The binder covers a largely helical surface of a sulfotransferase domain-containing protein from Flavobacteriaceae. The site runs from the target's N-terminal tail, across a stretch rich in tyrosine and lysine, to a patch of leucine, phenylalanine and aspartate. All structures and outcomes here are computed, and none has been checked by experiment.

Target sequence: MKLHNHAKANQKTVYCISPYKTGTTYLSSCFSSNIAKHEPIHYTTYKSLDEDFDTYFTKRLNYLNLKLECSGSWSAYVEELVNHKIAKDLDYICVLRSPSSWVTSVINYWNKPNMLKFHFDIPLEHFWKQKVGVNLRDFEIGVHSKKNQEIIDKLVKFYFDFTEKTALLENITYIRLKDLKESLPLVESLIEENATTKDSWKRANLKKKFIYKNDMIDEKYKRLTKRLINSRNPKMAS

Starting minibinder, 74 residues: GKAKIDVKLKDEGVDVEDKIETDDPKIKLKLYEELKKIVFDYLYLMQWAKSDEEVDKHTKEFFEKVEKLVEKYN

Computed backbone of the complex, before any changes:
């Protein structure tokens, strides 16, 4: 690894900053790996950003030299992106997923048996515990408990707080998850590259052990995201 | 049996691919947790290395730590 050999990037990386489980793997996998990546340098990103965000963001951007990066980690650093001399002017994508669907996906994914894989464990410690304040492995599927409700409440609070903070980013594009495939030409235009496939992977029909459904929270989120979309492109809202 | 750890540097040293081979689940878990720390520390040092000499030093020390980890459980 040669981060010290500072080849300055000439590219403006577009960042998809949506949290884990919002469809970011699909988006990055539509392009060749030298154009787009999902969660590159995932293992050490949190520690390095927390230690020296200003220096590490620039160093990482120049090394990766991507046209598109899709990393759930960025959802914990929106304020830092807003205040960074380079990042504040970059283009961003936020994929919007209903809170009920998102909470369902998060809990089912991190309640799988321990896989002994770094990409599974790194977010548990450095994102969910450290940034969101939840231990997802404490969630007991099939049990109605105060602890389960506290985990859900913290997930929902984080998701709303994150989504509201994205309004601070000057150049952000919102895409609803249901429209992600149809929005691929918009992404192509933003990164100035053509996708190599539109069918990069098919969702597995996995048996869901847990389902979260809250129509009131979902409706509140719809109102929030409608305001955000309208503030950026009123004609797209129609 | 004997524990074996196979590691390969990937993505120009920004990632590590590892394989842990042992038939004892408790030993596998302990090896995994110790290897995770060794890998995390190595990749962090590589992110902040200032020269090719530092890269070579960190890489040598990484493989020595992996070798010692395997020896610890054999």
């Amino acid at each position: 690894m040669k981060l010290h050999n500072h080849a300055k990037a000439n590219q403006k990386t577009v960042y998809c900053i949506s949290p884990y489980k919002t469809g970011t793997t699909y988006l990055s996998s539509c392009f060749s790996s030298n154009i787009a990546k999902h969660e590159p340098i995932h293992y050490t990103t949190y520690k390095s950003l927390d230690e020296d965000f200003d220096t590490y963001f620039t160093k990482r951007l120049n090394y990766l030299n991507l046209k598109l990066e899709c990393s759930g980690s960025w959802s914990a650093y929106v304020e830092e992106l807003v205040n960074h001399k380079i990042a504040k002017d970059l283009d961003y994508i936020c994929v919007l997923r209903s809170p009920s669907s998102w909470v369902t996906s998060v809990i089912n994914y991190w309640n799988k048996p321990n896989m002994l894989k770094f990409h599974f464990d790194i977010p548990l410690e450095h994102f969910w515990k450290q940034k969101v304040g939840v231990n997802l492995r404490d969630f007991e599927i099939g049990v109605h408990s105060k602890k389960n409700q506290e985990i859900i409440d913290k997930l929902v609070k984080f998701y709303f707080d994150f989504t509201e903070k994205t309004a601070l980013l000057e150049n952000i594009t919102y895409i609803r998850l249901k429209d992600l495939k149809e929005s691929l030409p918009l992404v192509e235009s933003l990164i100035e590259e053509n996708a190599t496939t539109k069918d990069s992977w098919k969702r597995a029909n996995l048996k869901k052990k847990f389902i979260y459904k809250n129509d009131m929270i979902d409706e509140k989120y719809k109102r929030l995201t409608k305001r955000l979309i309208n503030s950026r492109n009123p004609k797209m809202a129609s | 049996g004997k524990a074996k750890i196979d590691v390969k540097l990937k993505d120009e040293g920004v990632d590590v691919e590892d394989k842990i081979e042992t038939d004892d689940p408790k030993i596998k878990l302990k090896l995994y947790e110790e290897l995770k720390k060794i890998v995390f520390d190595y990749l962090y040092l590589m992110q902040w290395a200032k020269s090719d000499e530092e890269v070579d030093k960190h890489t040598k020390e990484f493989f020595e730590k992996v070798e010692k980890l395997v020896e610890k459980y054999n």

Substitutions always refer to the binder, and target residues are marked as such. Each candidate is built from and compared with the current lead, initially the starting design.

## Candidate 1

The loop substitutions Asp11→Leu and Glu12→Asp weaken the modelled interaction. Both original residues only graze the target. Leu11 gains a backbone hydrogen bond to target Tyr63, but binder Val14 stops packing against that ring, which may cancel the benefit.

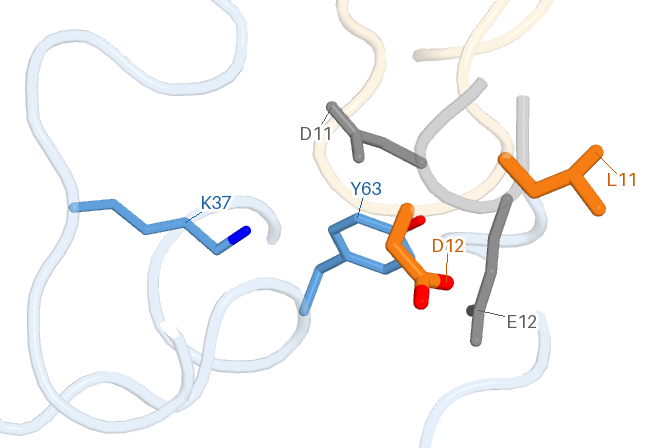
Asp11→Leu and Glu12→Asp near target Lys37 and Tyr63, with old side chains gray, new ones orange and target residues blue. Dashes in these pictures mark polar contacts in a single prediction; only those that persist from model to model count as bonds in the text.

## Candidate 2

Gln47→Met in the first helix and Asp52→Arg in the second are predicted to destabilize the complex greatly. Methionine lies against target Ile41, Tyr56 and Tyr63 but gives up glutamine's hydrogen bonds. Arg52 finds no lasting partner, whereas aspartate bonded to target His4. Either polar loss could matter.

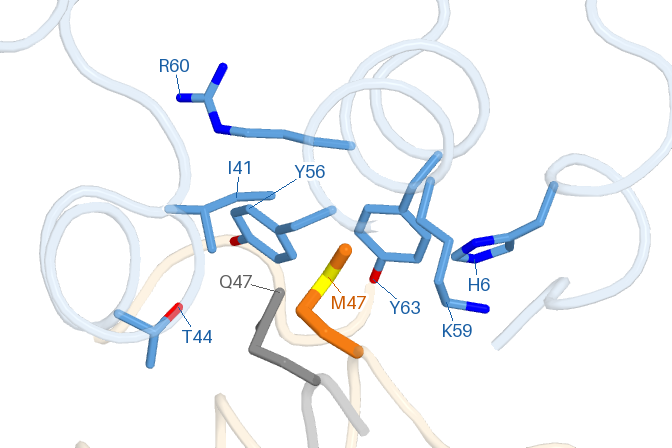
Gln47→Met among target Ile41, Tyr56, Lys59 and Tyr63.

## Candidate 3

With Glu12→Ile in the loop and Tyr44→Val in the first helix, the design ranks far worse. Tyr44 rested on target Lys47 and hydrogen-bonded to target Glu51, a bond valine's side chain cannot make. The variant cannot be placed reliably, so this explanation is tentative.

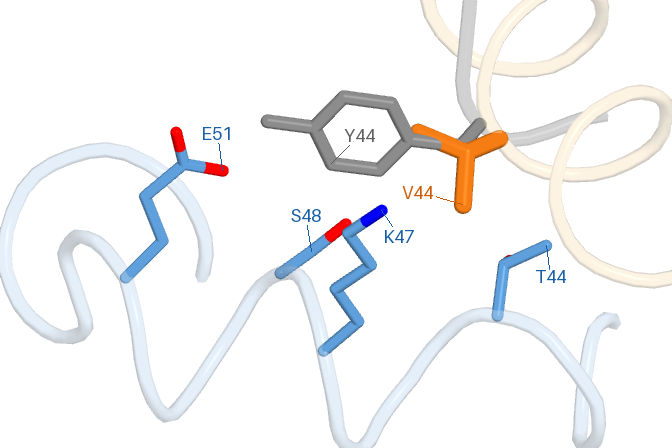
Tyr44→Val beside target Thr44, Lys47, Ser48 and Glu51.

## Candidate 4

Lys36→Asn and Tyr44→Met, both in the first helix, are predicted to be severely damaging. The binding geometry is again uncertain. Asparagine cannot keep lysine's salt bridge to target Asp121, and methionine lacks a hydroxyl for target Glu51, so both acids plausibly lose their partners.

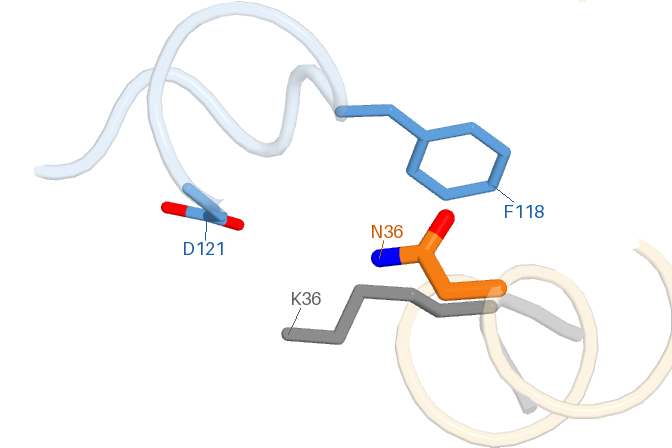
Lys36→Asn near target Phe118 and Asp121, with the variant superimposed on the current lead's pose.

## Candidate 5

Pairing Leu43→Met in the first helix with Lys50→Tyr in the following loop ranks worse. Methionine keeps leucine's contact with target Tyr43 and adds target Ile41, while either residue at position 50 merely brushes target His4. These contacts do not explain the decline.

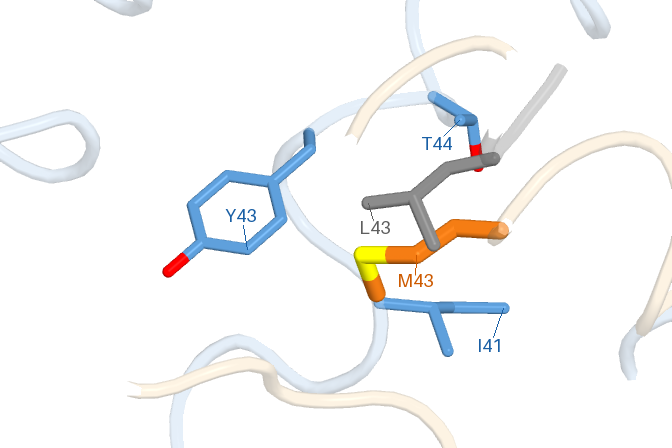
Leu43→Met beside target Ile41, Tyr43 and Thr44.

## Candidate 6

Asp18→Tyr in the second strand and Gln47→Phe in the first helix strengthen the modelled interaction, and both enter the current lead. Tyr18 retains the contact with target Phe118 and adds a hydrogen bond to the backbone of target Leu116. Phe47 trades glutamine's hydrogen bonds for broader packing against target Leu3, Ile41, Tyr56, Lys59 and Arg60. A flat ring probably suits this lining of hydrophobic groups and long basic side chains.

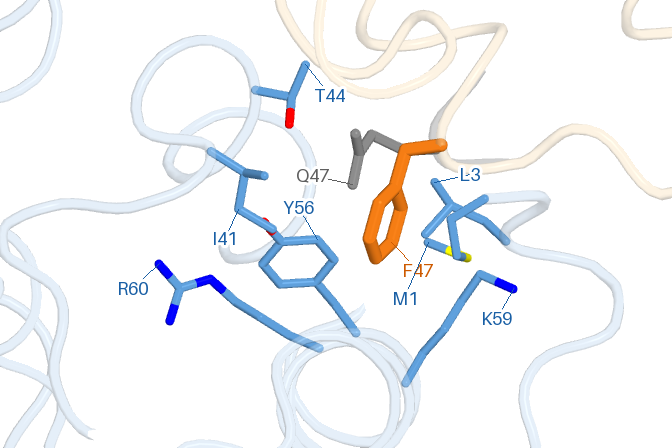
Gln47→Phe among target Leu3, Ile41, Tyr56, Lys59 and Arg60.

## Candidate 7

Glu12→Gln in the loop and Val14→Leu in the second strand are predicted to be advantageous, and both carry forward. Glutamate bonded to the backbone of target Met1 and Lys2, whereas glutamine packs against and hydrogen-bonds to target Tyr63. Leu14 stays on that ring but loses valine's contact with target Ile41. Closer engagement of the tyrosine may explain the gain.

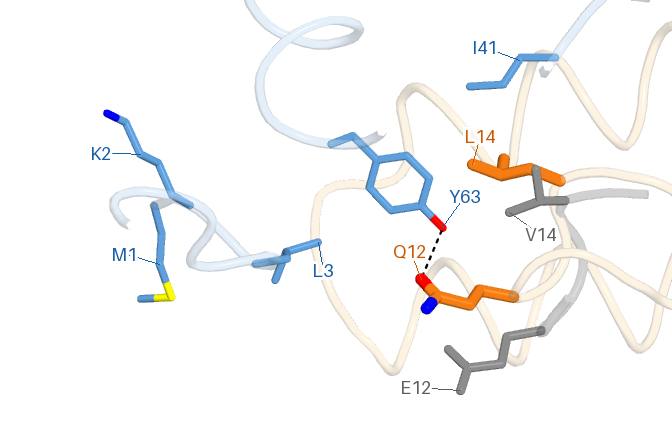
Glu12→Gln and Val14→Leu near target Met1, Lys2, Ile41 and Tyr63.

## Candidate 8

Two first-helix substitutions, Val39→Ala and Leu43→Ala, are predicted to stabilize the complex and join the current lead. The alanines still touch target Phe118 and Tyr43, respectively. Elsewhere, binder Asp11 gains packing with target Tyr63, and binder Gln12 reaches target Met1 and Leu3. Smaller side chains may let the binder settle more comfortably against the aromatic rings.

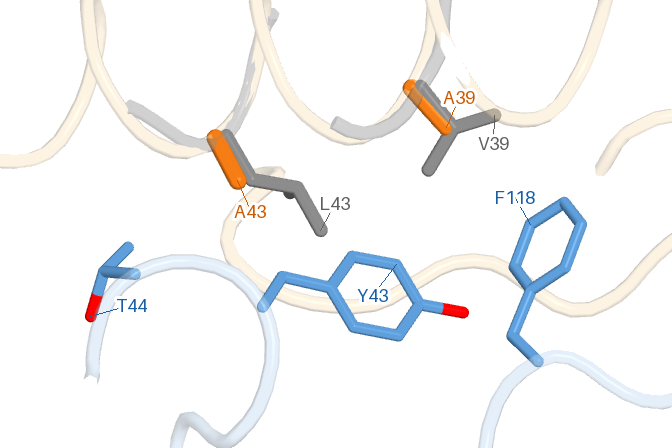
Val39→Ala and Leu43→Ala facing target Tyr43, Thr44 and Phe118.

## Candidate 9

With Phe40→Trp and Phe47→Gln in the first helix, the modelled interaction gets weaker. Tryptophan leaves target Tyr43 and Phe118 for target Thr44, Tyr46 and His126. Glutamine makes hydrogen bonds but no longer packs against target Ile41, Arg60 or Tyr63. The new contacts apparently fail to replace what the phenyl rings provided.

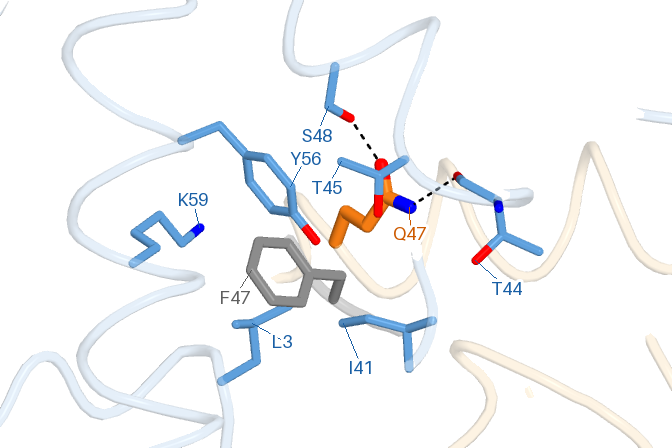
Phe47→Gln among target Leu3, Thr44, Ser48, Tyr56 and Lys59.

## Candidate 10

The neighboring helix substitutions Met46→Val and Phe47→Arg rank far worse. Valine scarcely reaches target Leu3, where methionine packed. Arginine hydrogen-bonds to target Thr44 and Tyr56 but brings positive charge near target Lys59 and Arg60, a likely penalty. Binder Gln12, Asp15 and Tyr32 also lose hydrogen bonds.

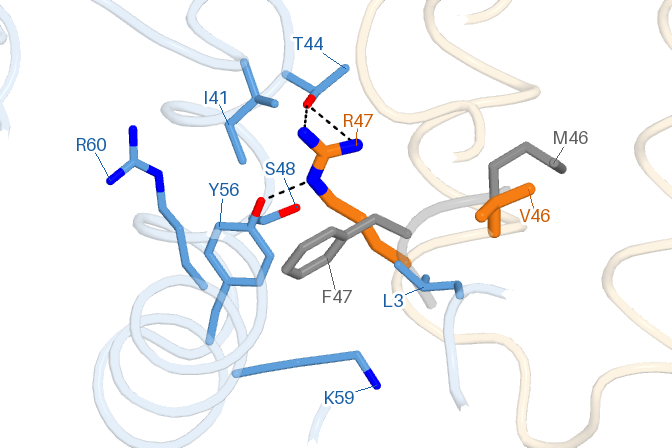
Met46→Val and Phe47→Arg near target Leu3, Thr44, Tyr56, Lys59 and Arg60.

## Candidate 11

Lys28→Tyr and Tyr32→Phe in the first helix are predicted to be tolerated, ranking about level with the current lead, which is retained. Position 28 rests on target Leu116 either way. Phe32 preserves the packing against target Leu116, Lys117, Phe118 and Asp121 without tyrosine's hydrogen bonds. The ring may matter more than its hydroxyl, although new contacts from binder Leu29 and Phe47 could be compensating.

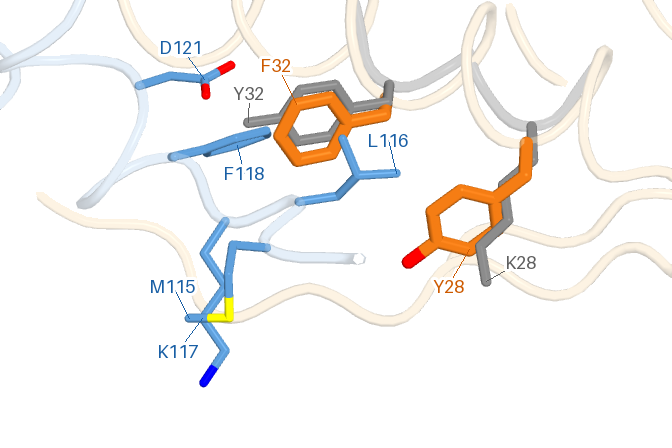
Lys28→Tyr and Tyr32→Phe beside target Leu116, Lys117, Phe118 and Asp121.

## Candidate 12

Introducing Leu35→Tyr and Met46→Ser into the first helix is predicted to destabilize the complex. Tyrosine simply repeats leucine's contact with target Phe118, while the short, polar serine nearly loses target Leu3. Binder Asp11 and Gln12 also stop hydrogen-bonding to target Tyr63, which may contribute.

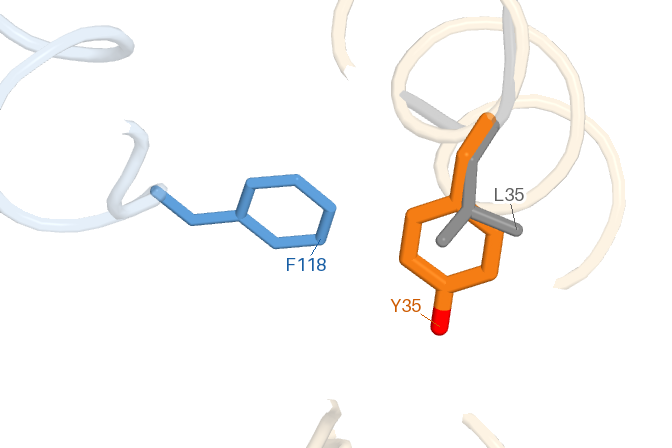
Leu35→Tyr next to target Phe118.

## Candidate 13

Gln12→Glu in the loop and Ala43→Val in the first helix give a weaker modelled interaction. Glutamate keeps the bond to the backbone of target Met1 but loses target Leu3 and Tyr63. Valine adds contact with target Thr44, yet its branched side chain may fit less well than alanine beside target Tyr43.

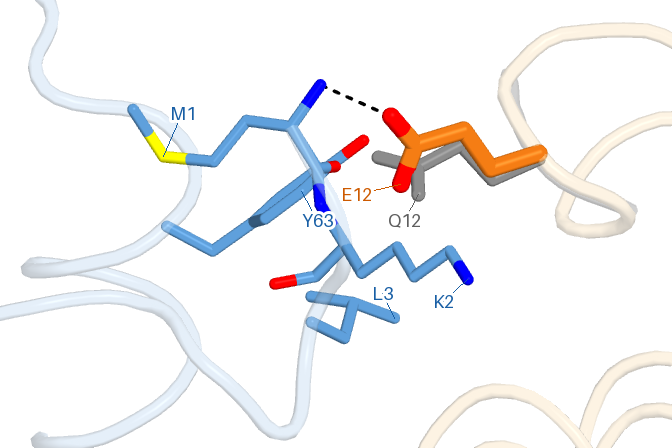
Gln12→Glu near target Met1, Lys2, Leu3 and Tyr63.

## Candidate 14

Phe47→Leu in the first helix and Val55→Ala in the second are predicted to be highly damaging. Leucine holds target Tyr56 and Lys59 but loses target Ile41, Arg60 and Tyr63. Val55 only skimmed target His4, so removal of the ring is the likelier cause, though an effect on the binder's fold remains possible.

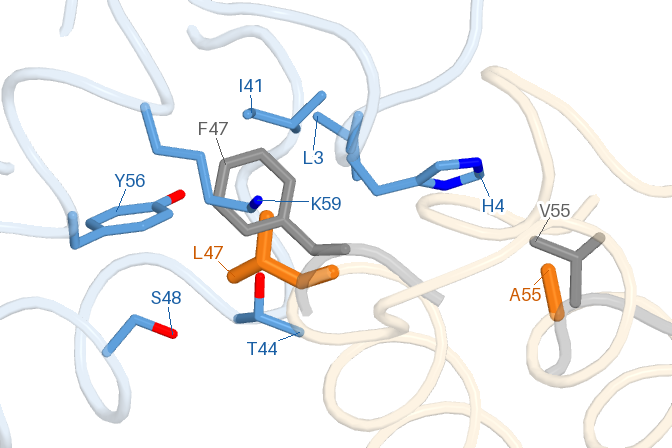
Phe47→Leu and Val55→Ala with target His4, Ile41, Tyr56 and Lys59.

## Candidate 15

The combination of Ala43→Phe in the first helix and Lys50→Arg in the loop ranks worse. Phenylalanine reaches target Phe118 as well as target Tyr43, but binder Asp11, Leu35 and Met46 lose packing, suggesting that its bulk displaces other parts of the interface. Position 50 remains peripheral.

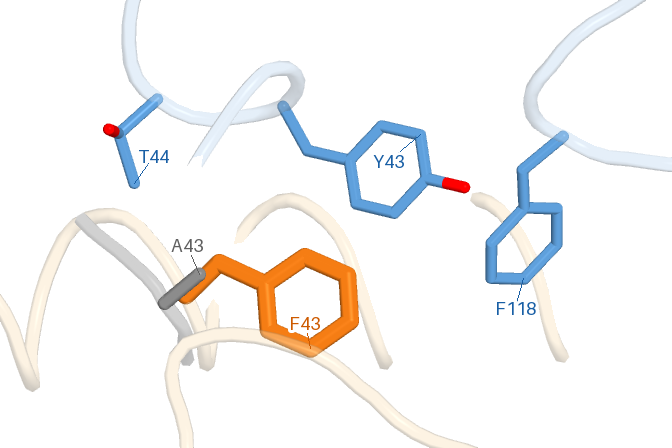
Ala43→Phe beside target Tyr43, Thr44 and Phe118.

## Candidate 16

With Tyr18→Asp in the second strand and Phe47→Leu in the first helix, the modelled interaction becomes much weaker. Asp18 makes a backbone hydrogen bond to target Lys117 but loses tyrosine's contacts with target Leu116 and Phe118. Leu47 retains only target Lys59. Lost aromatic packing at both ends of the site probably accounts for the drop.

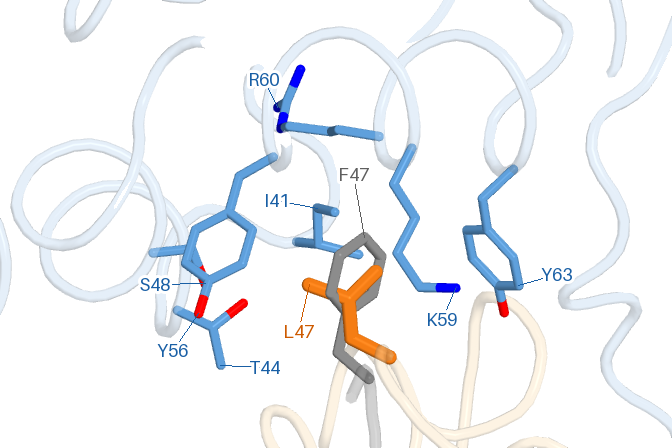
Phe47→Leu among target Ile41, Tyr56, Lys59, Arg60 and Tyr63.

## The resulting design

Candidate 8 is the best design overall, ranking far better than the start, with a confidently predicted interface. It carries Glu12→Gln, Val14→Leu, Asp18→Tyr, Val39→Ala, Leu43→Ala and Gln47→Phe.

Final sequence: GKAKIDVKLKDQGLDVEYKIETDDPKIKLKLYEELKKIAFDYAYLMFWAKSDEEVDKHTKEFFEKVEKLVEKYN

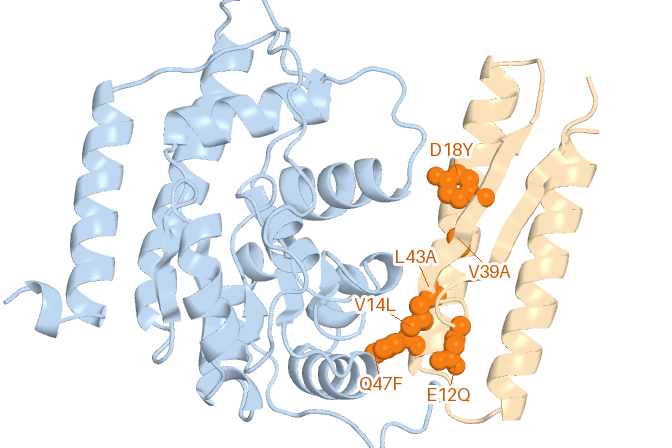
The final complex, with the target pale blue, the binder pale orange and side chains that differ from the start as orange spheres.

## What the predictions favor

Because substitutions always come in pairs, preferences at individual positions are inferences. The most consistent is for phenylalanine at binder position 47, spanning target Ile41, Tyr56, Lys59, Arg60 and Tyr63. At the other end of the site, the predictions favor aromatic rings at binder positions 18, 32 and 40 around target Phe118, with either tyrosine or phenylalanine acceptable at 32.

Between these regions, they favor alanine at binder positions 39 and 43. Near target Leu3 and Tyr63, they favor neutral glutamine at position 12, leucine at 14 and a long hydrophobic side chain at 46. The best-ranked designs also keep the polar links from binder Lys36, Tyr44 and Asp52 to target Asp121, Glu51 and His4, respectively.

The predictions argue against breaking those links, enlarging position 43, shortening position 46, or placing an aliphatic, polar or positively charged side chain at position 47.